Biochemist: What surface of this bacterial glutaredoxin does the antibody Fv cover?

Target: MRTLEIELFTSPGCPRCARLRTLVDAYAARARSGVHVCVVDVVAELDRAVELGVRATPALVVDGRLVLTGTPTPARLRSLLDERLGRSRGKRE

Starting design: VH: QVQLQQPGAELVKPGASVKLSCKASGYTFTSSLMHWVKQRPGRGLEWIGRILPKTGNIAYNEKFKSKATLTVDKPSSTAYMALSSLTSADSAVYYCARLLSQTRTDSSYWGQGTTLTVSS VL: QAVVTQESALTTSPGETVTLTCRSSTGAVGDGQYANWVQEKPDHLFTGLIGGTSSRFPGVPARFSGSLIGDKAALTITGGQTEDEAIYFCALVSFDSYVFGGGTKLTVL

The predicted pose of the binder on its target:
Amino acid sequence: MRTLEIELFTSPGCPRCARLRTLVDAYAARARSGVHVCVVDVVAELDRAVELGVRATPALVVDGRLVLTGTPTPARLRSLLDERLGRSRGKRE
Amino acid sequence: QVQLQQPGAELVKPGASVKLSCKASGYTFTSSLMHWVKQRPGRGLEWIGRILPKTGNIAYNEKFKSKATLTVDKPSSTAYMALSSLTSADSAVYYCARLLSQTRTDSSYWGQGTTLTVSS
Amino acid sequence: QAVVTQESALTTSPGETVTLTCRSSTGAVGDGQYANWVQEKPDHLFTGLIGGTSSRFPGVPARFSGSLIGDKAALTITGGQTEDEAIYFCALVSFDSYVFGGGTKLTVL
Repeated sequence: MRTLEIELFTSPGCPRCARLRTLVDAYAARARSGVHVCVVDVVAELDRAVELGVRATPALVVDGRLVLTGTPTPARLRSLLDERLGRSRGKRE
Repeated sequence: QVQLQQPGAELVKPGASVKLSCKASGYTFTSSLMHWVKQRPGRGLEWIGRILPKTGNIAYNEKFKSKATLTVDKPSSTAYMALSSLTSADSAVYYCARLLSQTRTDSSYWGQGTTLTVSS
Repeated sequence: QAVVTQESALTTSPGETVTLTCRSSTGAVGDGQYANWVQEKPDHLFTGLIGGTSSRFPGVPARFSGSLIGDKAALTITGGQTEDEAIYFCALVSFDSYVFGGGTKLTVL
């Protein structure tokens, strides 16, 4: 079983980043297994952020692909991550 | 060691265009952002824009969008900035720079600058 | 575009502590921005000092420190040296852009 790799790109003093982090941490805590979350300071990884197409923070990169920018509703975030977690576990595809 | 090599001077006429070069060595050129900065006496420094050589992704300061065009030649590890429709306001020293937003195990590096003189 | 304001000139003496400041016209530094500090010495010699508001680049002497003071970024030189005579630029950095201040000329007498 592969781990869903979630990278949350943030910048200092960013309230929207803090909100998205709370939502992502809650998602990871409710997942039974196979979810890993890493918080990335965008300016420490600016070259990579630009390569991934990140243009603003917060941004969510899942398994090396940009998934969203900004802070979605909890329901939308859960839907996006559940779909990808299902692919990672092989249940749906 | 990191080096950013720029020609020392360019003299051009108003209305012409110029292509300024910046040859990089001592680091992985394709994976690091290259920035360009303008300096005029009494006006401090102005950020022009940056390019990621690997992907060609560019961001410009809005002030320079119609003036500057950033390109790279990956095989030669050379960054270029073309300036168009030159006027005396474009006379300045232009730097290429590897600017870091936060500290890493490496330092930021600046070229020595190209002095551009626009004169009839 | 934001305007970044720095003191135009400051004078200090060897061994003294001096603080340079950097203000943004659009809000507090640190609210979605970092401050970087760059030193310019004669013949266009630029050296990065501080990135991420408070972190020294490798090889930068410990007498240089960066901080936030209220809404401003600050560069403090603790126990200044004669070789610290230079122009110091603040850059406020947002995700994909830099805005430089006008620079502070520091004289060490």

Structural biologist: A helix carrying Leu46, Asp47, Val50 and Glu51, plus neighbouring loops around Pro12, Val43 and Arg55. H: and L: mark the binder's heavy and light chains, each numbered sequentially; unprefixed residues are the target's. All structures and binding outcomes here are computed, not measured.

Biochemist: We begin with leucine in place of H:Arg50, which rests on Val50, and phenylalanine in place of L:Gln33, which has no steady contact. Is this variant predicted to bind more tightly than the incumbent, our best design so far?

Structural biologist: No, less tightly. No reliable pose emerges, so neither replacement can be singled out.

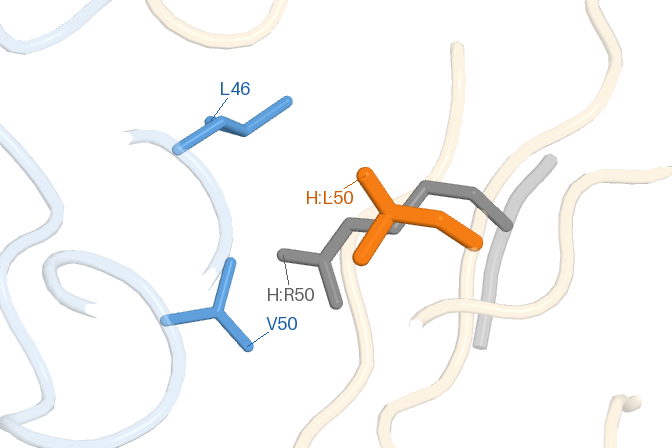
Leucine in place of H:Arg50 near Leu46 and Val50, with the old side chain gray, the new orange and target residues blue. Each close-up shows one of several predicted models, with close polar atoms joined by dashes; the text counts only contacts that most of the models share.

Biochemist: Next, histidine in place of H:Ser31, which grazes Asp47; arginine in place of H:Thr55, against Glu51; and leucine in place of L:Phe95, which covers Val42, Leu46, Ala49, Val54, Arg55 and Ala56. Do the predictions favour or disfavour this?

Structural biologist: Neither, it seems, so the incumbent stays. Histidine and arginine only brush Asp47 and Glu51. Leucine gives up Leu46 and Ala49 but keeps the rest, suggesting that this patch needs no aromatic ring.

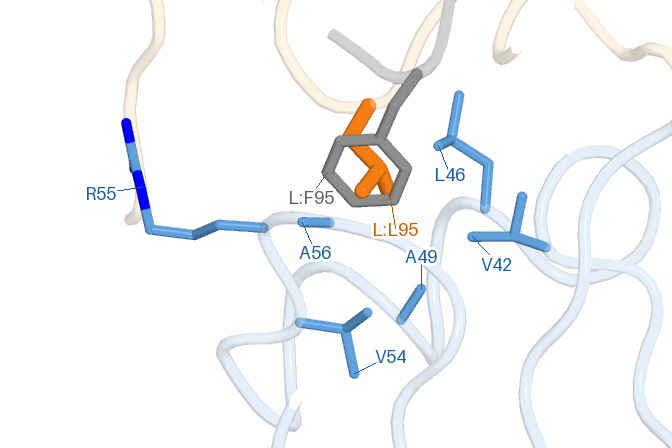
Leucine in place of L:Phe95, near Val42, Leu46, Val54 and Arg55.

Biochemist: Now tyrosine in place of H:Leu33, which lies on Leu46 and Val50 and has a backbone hydrogen bond to Asp47, with threonine in place of H:Gln102, against Val43. Is this expected to bind worse?

Structural biologist: Yes, worse, with no dependable pose. Tyrosine may crowd the helix, though threonine could also contribute.

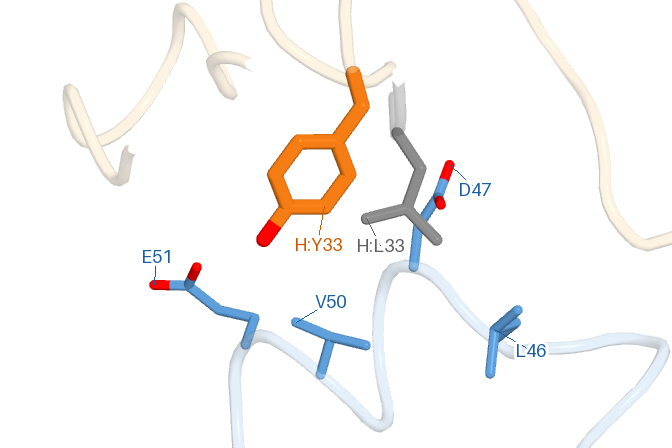
Tyrosine in place of H:Leu33, near Leu46, Asp47, Val50 and Glu51.

Biochemist: Take histidine in place of H:Asn57, against Val50, and isoleucine in place of L:Phe95, on the patch around Val42 and Val54. Should I expect binding to stay intact or change?

Structural biologist: It is predicted to change for the better, and both replacements carry forward. Histidine hydrogen-bonds to the Val50 backbone, while isoleucine covers Val42, Val54, Arg55 and Ala56. A polar anchor alongside compact hydrophobic packing plausibly helps, though their shares are unknown.

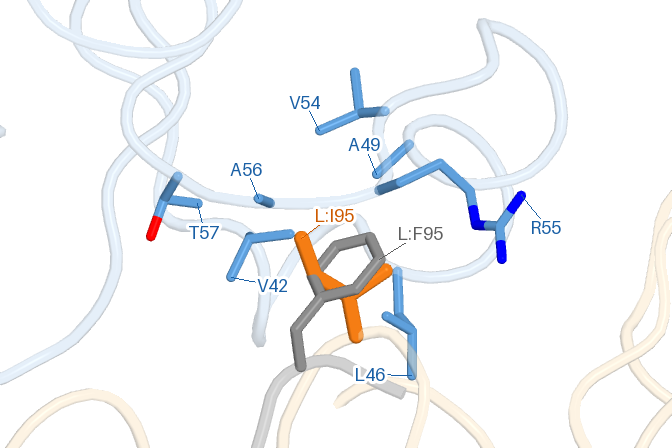
Isoleucine in place of L:Phe95, near Val42, Val54, Arg55 and Ala56.

Biochemist: Does serine in place of L:Asp31, which skims Pro12 and Gly13, make a weaker predicted binder?

Structural biologist: Not weaker, just about equivalent, so aspartate stays. Serine skims the same residues; the charge apparently matters little here.

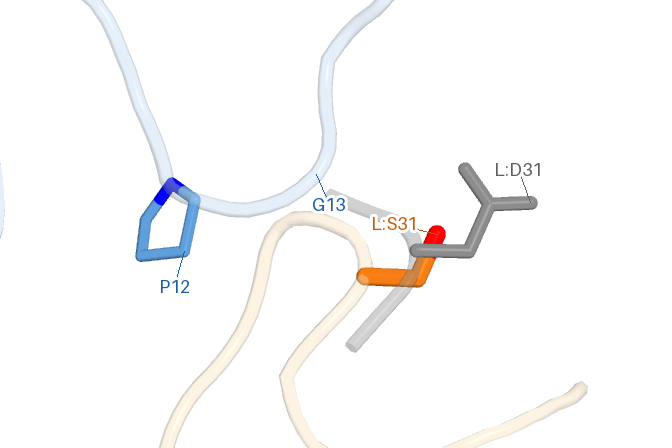
Serine in place of L:Asp31, beside Pro12 and Gly13.

Biochemist: Consider lysine in place of H:Ser32, which grazes Asp47; lysine in place of L:Tyr34, against Val43; and isoleucine in place of L:Asp96, salt-bridged to Arg55. A help, a hindrance or neither?

Structural biologist: A predicted help, and this becomes the incumbent. L:Lys34 lies along Pro12 and Val43 and forms a salt bridge with Asp41, while L:Val93 now meets Val43. H:Lys32 only brushes Asp47, and L:Ile96 forfeits the Arg55 bridge. Lysine's hydrocarbon stem and charged tip seem suited to a hydrophobic patch edged by an acid, but that replacement is never tested alone.

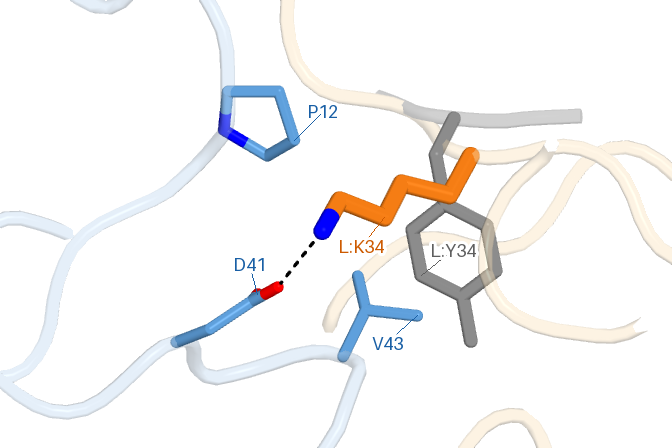
Lysine in place of L:Tyr34, with Pro12, Asp41 and Val43.

Biochemist: What about tyrosine in place of H:Leu33, now lying on Leu46, Asp47 and Val50, and tyrosine in place of L:Gly32, whose backbone hydrogen-bonds to that of Pro12? Is modelled binding tighter than the incumbent's?

Structural biologist: No, far weaker, and no credible pose is found. Both rings enter close quarters, so either might obstruct docking.

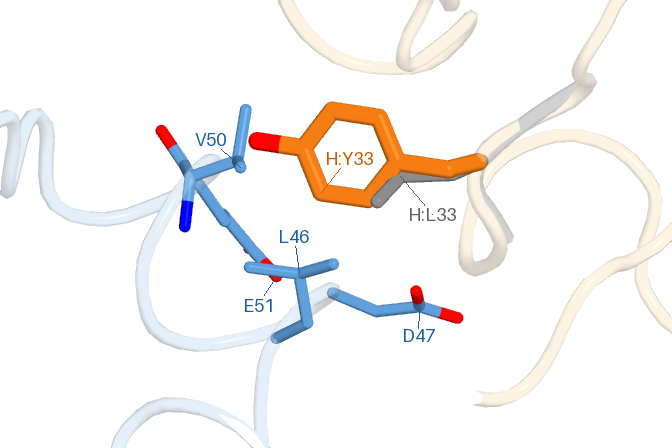
Tyrosine in place of H:Leu33, laid onto the earlier design's pose near Leu46, Asp47, Val50 and Glu51.

Biochemist: The next step has asparagine in place of L:Gln33, now just reaching Pro12, and threonine in place of L:Ser94, just reaching Val43 and Leu46. Does that favour predicted binding or disfavour it?

Structural biologist: Neither, apparently, and they are not kept. These conservative replacements remain peripheral, and a hydrogen bond gained between H:Ser101 and the Val43 backbone brings no evident benefit.

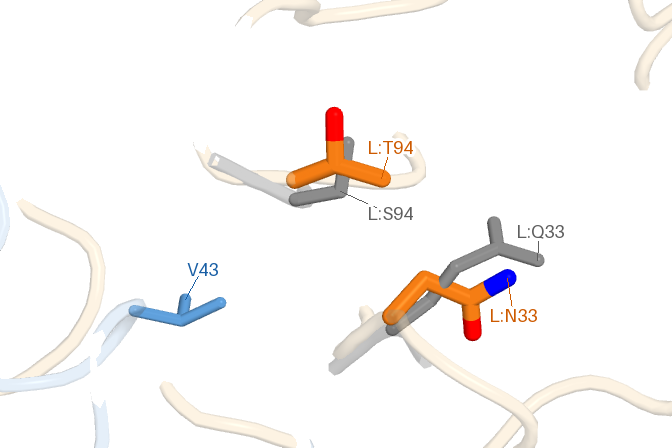
Threonine in place of L:Ser94 and asparagine in place of L:Gln33, with Val43.

Biochemist: Then isoleucine in place of both L:Gly32, bonded to Pro12, and L:Val93, against Val43. Is that expected to bind worse?

Structural biologist: Yes, worse. L:Ile93 still meets Val43, but L:Ile32 loses the backbone bond and L:Ile95 leaves Val54. A branched side chain may prevent the close approach that glycine allows.

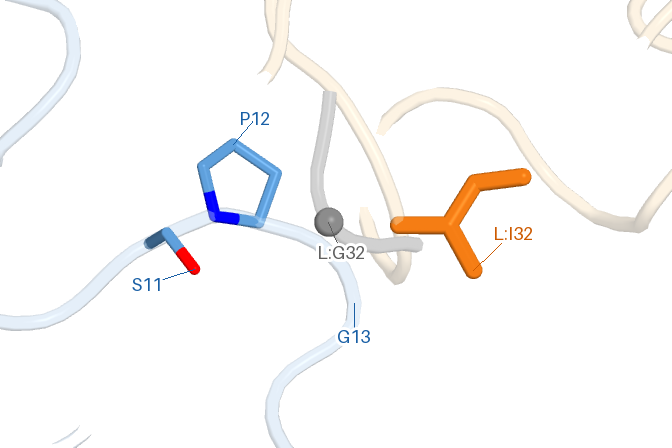
Isoleucine in place of L:Gly32, near Ser11, Pro12 and Gly13.

Biochemist: Suppose we have asparagine in place of L:Gln33, at the fringe of Pro12, with tryptophan in place of L:Tyr98, which makes no steady contact. Should I expect any change?

Structural biologist: A predicted change for the better, and both are kept. Asparagine still skims Pro12, tryptophan just reaches Leu46, and H:His57 trades its Val50 hydrogen bond for one to Arg55. Asparagine brought no gain in its earlier pairing, so the larger ring is the likelier contributor.

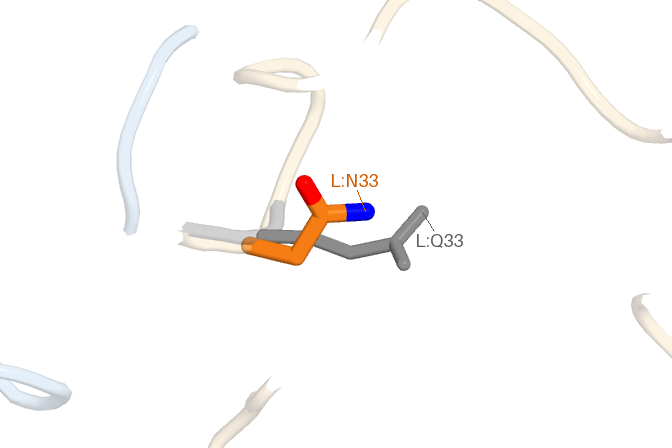
Asparagine in place of L:Gln33, with no target residue near enough to draw.

Biochemist: Does aspartate in place of H:Ser108, which has no steady contact with the target, weaken predicted binding?

Structural biologist: It strengthens it, in fact, and joins the incumbent. Aspartate makes no steady contact either, but L:Trp98 settles onto Leu46 and H:His57 returns from Arg55 to the Val50 backbone. The effect may be indirect; the contacts do not really explain it.

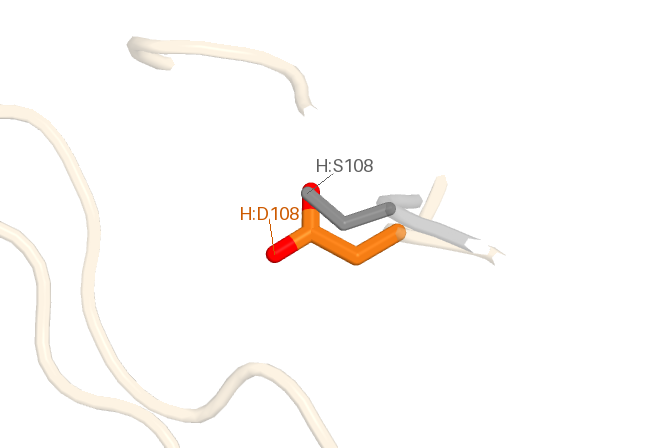
Aspartate in place of H:Ser108, with no target residue near enough to draw.

Biochemist: Your verdict on isoleucine in place of H:Arg50, now grazing Leu46 and Val50; aspartate in place of H:His57, bonded to Val50; and tyrosine in place of L:Val93, against Val43?

Structural biologist: A large predicted hindrance, with no convincing pose. Aspartate cannot normally donate a hydrogen bond to a backbone carbonyl, and tyrosine may crowd Val43, but the causes cannot be separated.

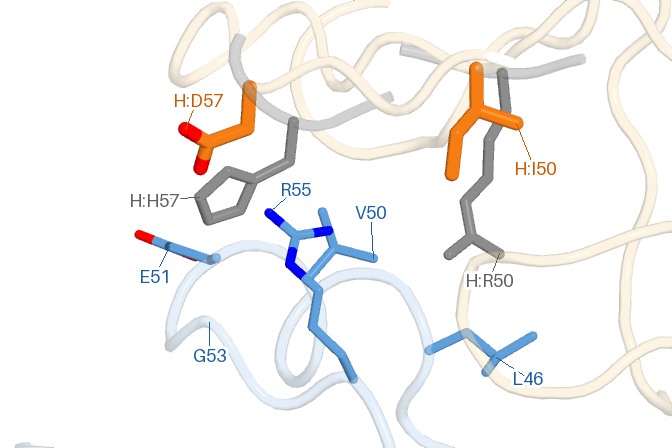
Aspartate in place of H:His57 and isoleucine in place of H:Arg50, near Leu46, Val50, Glu51 and Arg55.

Biochemist: Now phenylalanine in place of H:Leu33, on the helix; leucine in place of L:Gly30, brushing Pro12 and Gly13; and tryptophan in place of L:Ser94, brushing Val43 and Leu46. Is predicted binding tighter?

Structural biologist: No, much weaker, without a trustworthy pose. Each adds bulk, perhaps more than the interface can accommodate.

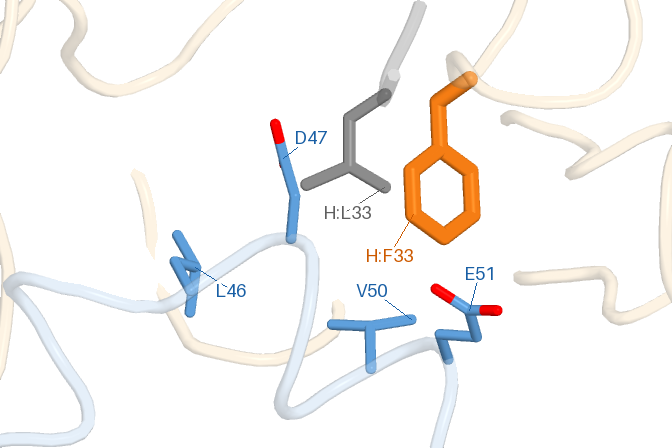
Phenylalanine in place of H:Leu33, near Leu46, Asp47, Val50 and Glu51.

Biochemist: And phenylalanine in place of H:Leu33, on Leu46, Asp47 and Val50, with asparagine in place of L:Gly32, bonded to Pro12? Favoured or disfavoured?

Structural biologist: Strongly disfavoured in the prediction. The pose shifts: phenylalanine sits on Val50 and Glu51, asparagine loses the Pro12 bond, and the salt bridge from H:Lys54 to Glu51 breaks. New hydrogen bonds from H:Ser101 to Asp47 evidently do not compensate. Either larger residue could be displacing the binder.

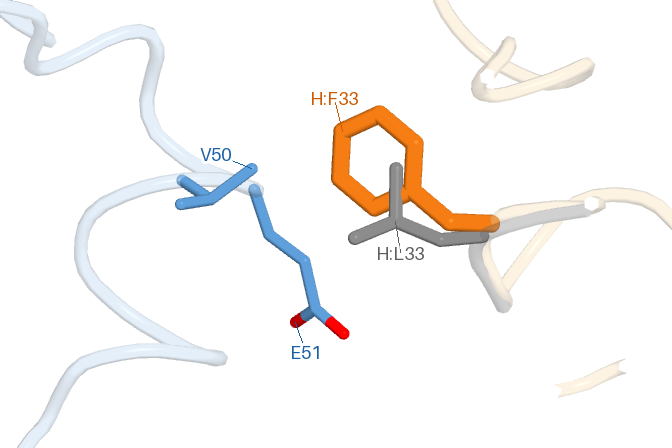
Phenylalanine in place of H:Leu33 near Val50 and Glu51, with the old binder laid onto the new pose.

Biochemist: Is isoleucine in place of H:Gln102, now against Ala44, with methionine in place of L:Val93, against Val43, expected to bind worse?

Structural biologist: Yes, far worse. Both keep their partners, but H:Ser101 and L:Trp98 lose Leu46, which L:Ile95 picks up. Methionine's length may disturb the neighbouring packing, though the contacts hardly explain so large a drop.

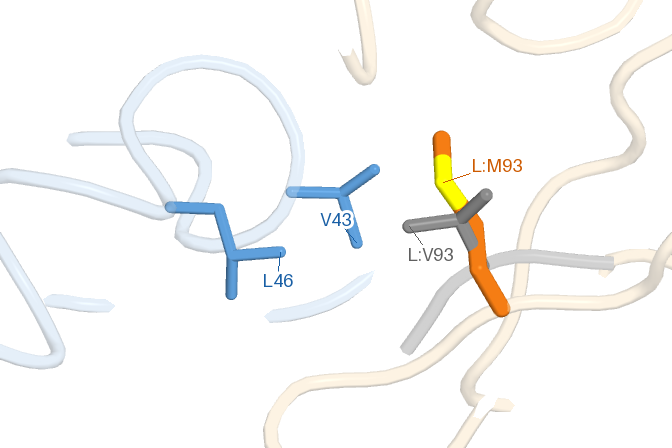
Methionine in place of L:Val93, near Val43 and Leu46.

Biochemist: Should I expect proline in place of L:Gly32, bonded to the Pro12 backbone, to leave binding intact?

Structural biologist: No, the predicted change is for the worse. Proline only grazes Ser11 and Pro12, and it has no amide hydrogen to donate. Losing that bond is the likely cost, as isoleucine and asparagine lose it too.

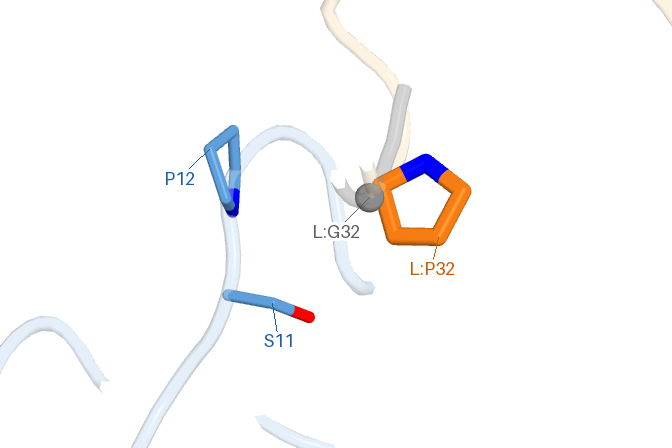
Proline in place of L:Gly32, beside Ser11 and Pro12.

Biochemist: Which design comes out best overall?

Structural biologist: The incumbent carrying H:Lys32, H:His57, H:Asp108, L:Asn33, L:Lys34, L:Ile95, L:Ile96 and L:Trp98. Its interface is confidently modelled, and it is predicted to bind far better than the start.

Final design: VH: QVQLQQPGAELVKPGASVKLSCKASGYTFTSKLMHWVKQRPGRGLEWIGRILPKTGHIAYNEKFKSKATLTVDKPSSTAYMALSSLTSADSAVYYCARLLSQTRTDSDYWGQGTTLTVSS VL: QAVVTQESALTTSPGETVTLTCRSSTGAVGDGNKANWVQEKPDHLFTGLIGGTSSRFPGVPARFSGSLIGDKAALTITGGQTEDEAIYFCALVSIISWVFGGGTKLTVL

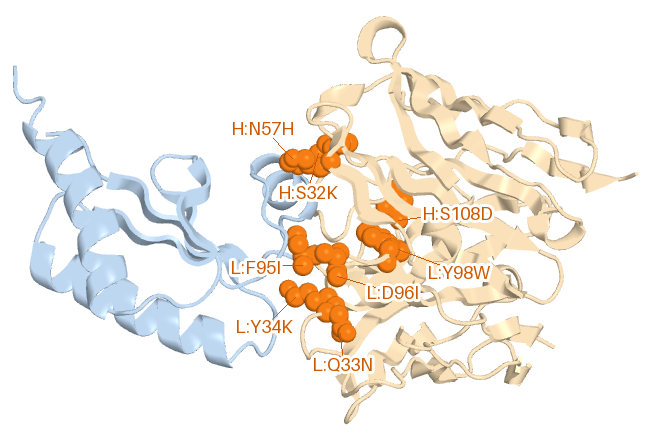
The whole final complex, with the target pale blue, the binder pale orange and side chains that differ from the start as orange spheres.

Biochemist: So what does this target want from a binder?

Structural biologist: The predictions favour closely fitted hydrophobic side chains: leucine at H:33 and H:52 on the helix, valine at L:93 on Val43, isoleucine at L:95 on Val42 and Val54, and tryptophan at L:98 reaching Leu46. Around them, lysines at H:54 and L:34 pair with Glu51 and Asp41, while H:His57, H:Ser101 and L:Gly32 hydrogen-bond to the backbone of Val50, Val43 and Pro12. Aspartate at H:108 is favoured too, for unclear reasons.

They argue against replacing L:Gly32. Aromatic rings at H:33, larger residues at L:93, and aliphatic ones in place of H:Arg50 or bulky hydrophobics at L:30 and L:94 also look risky, although those appear only in combination with other replacements.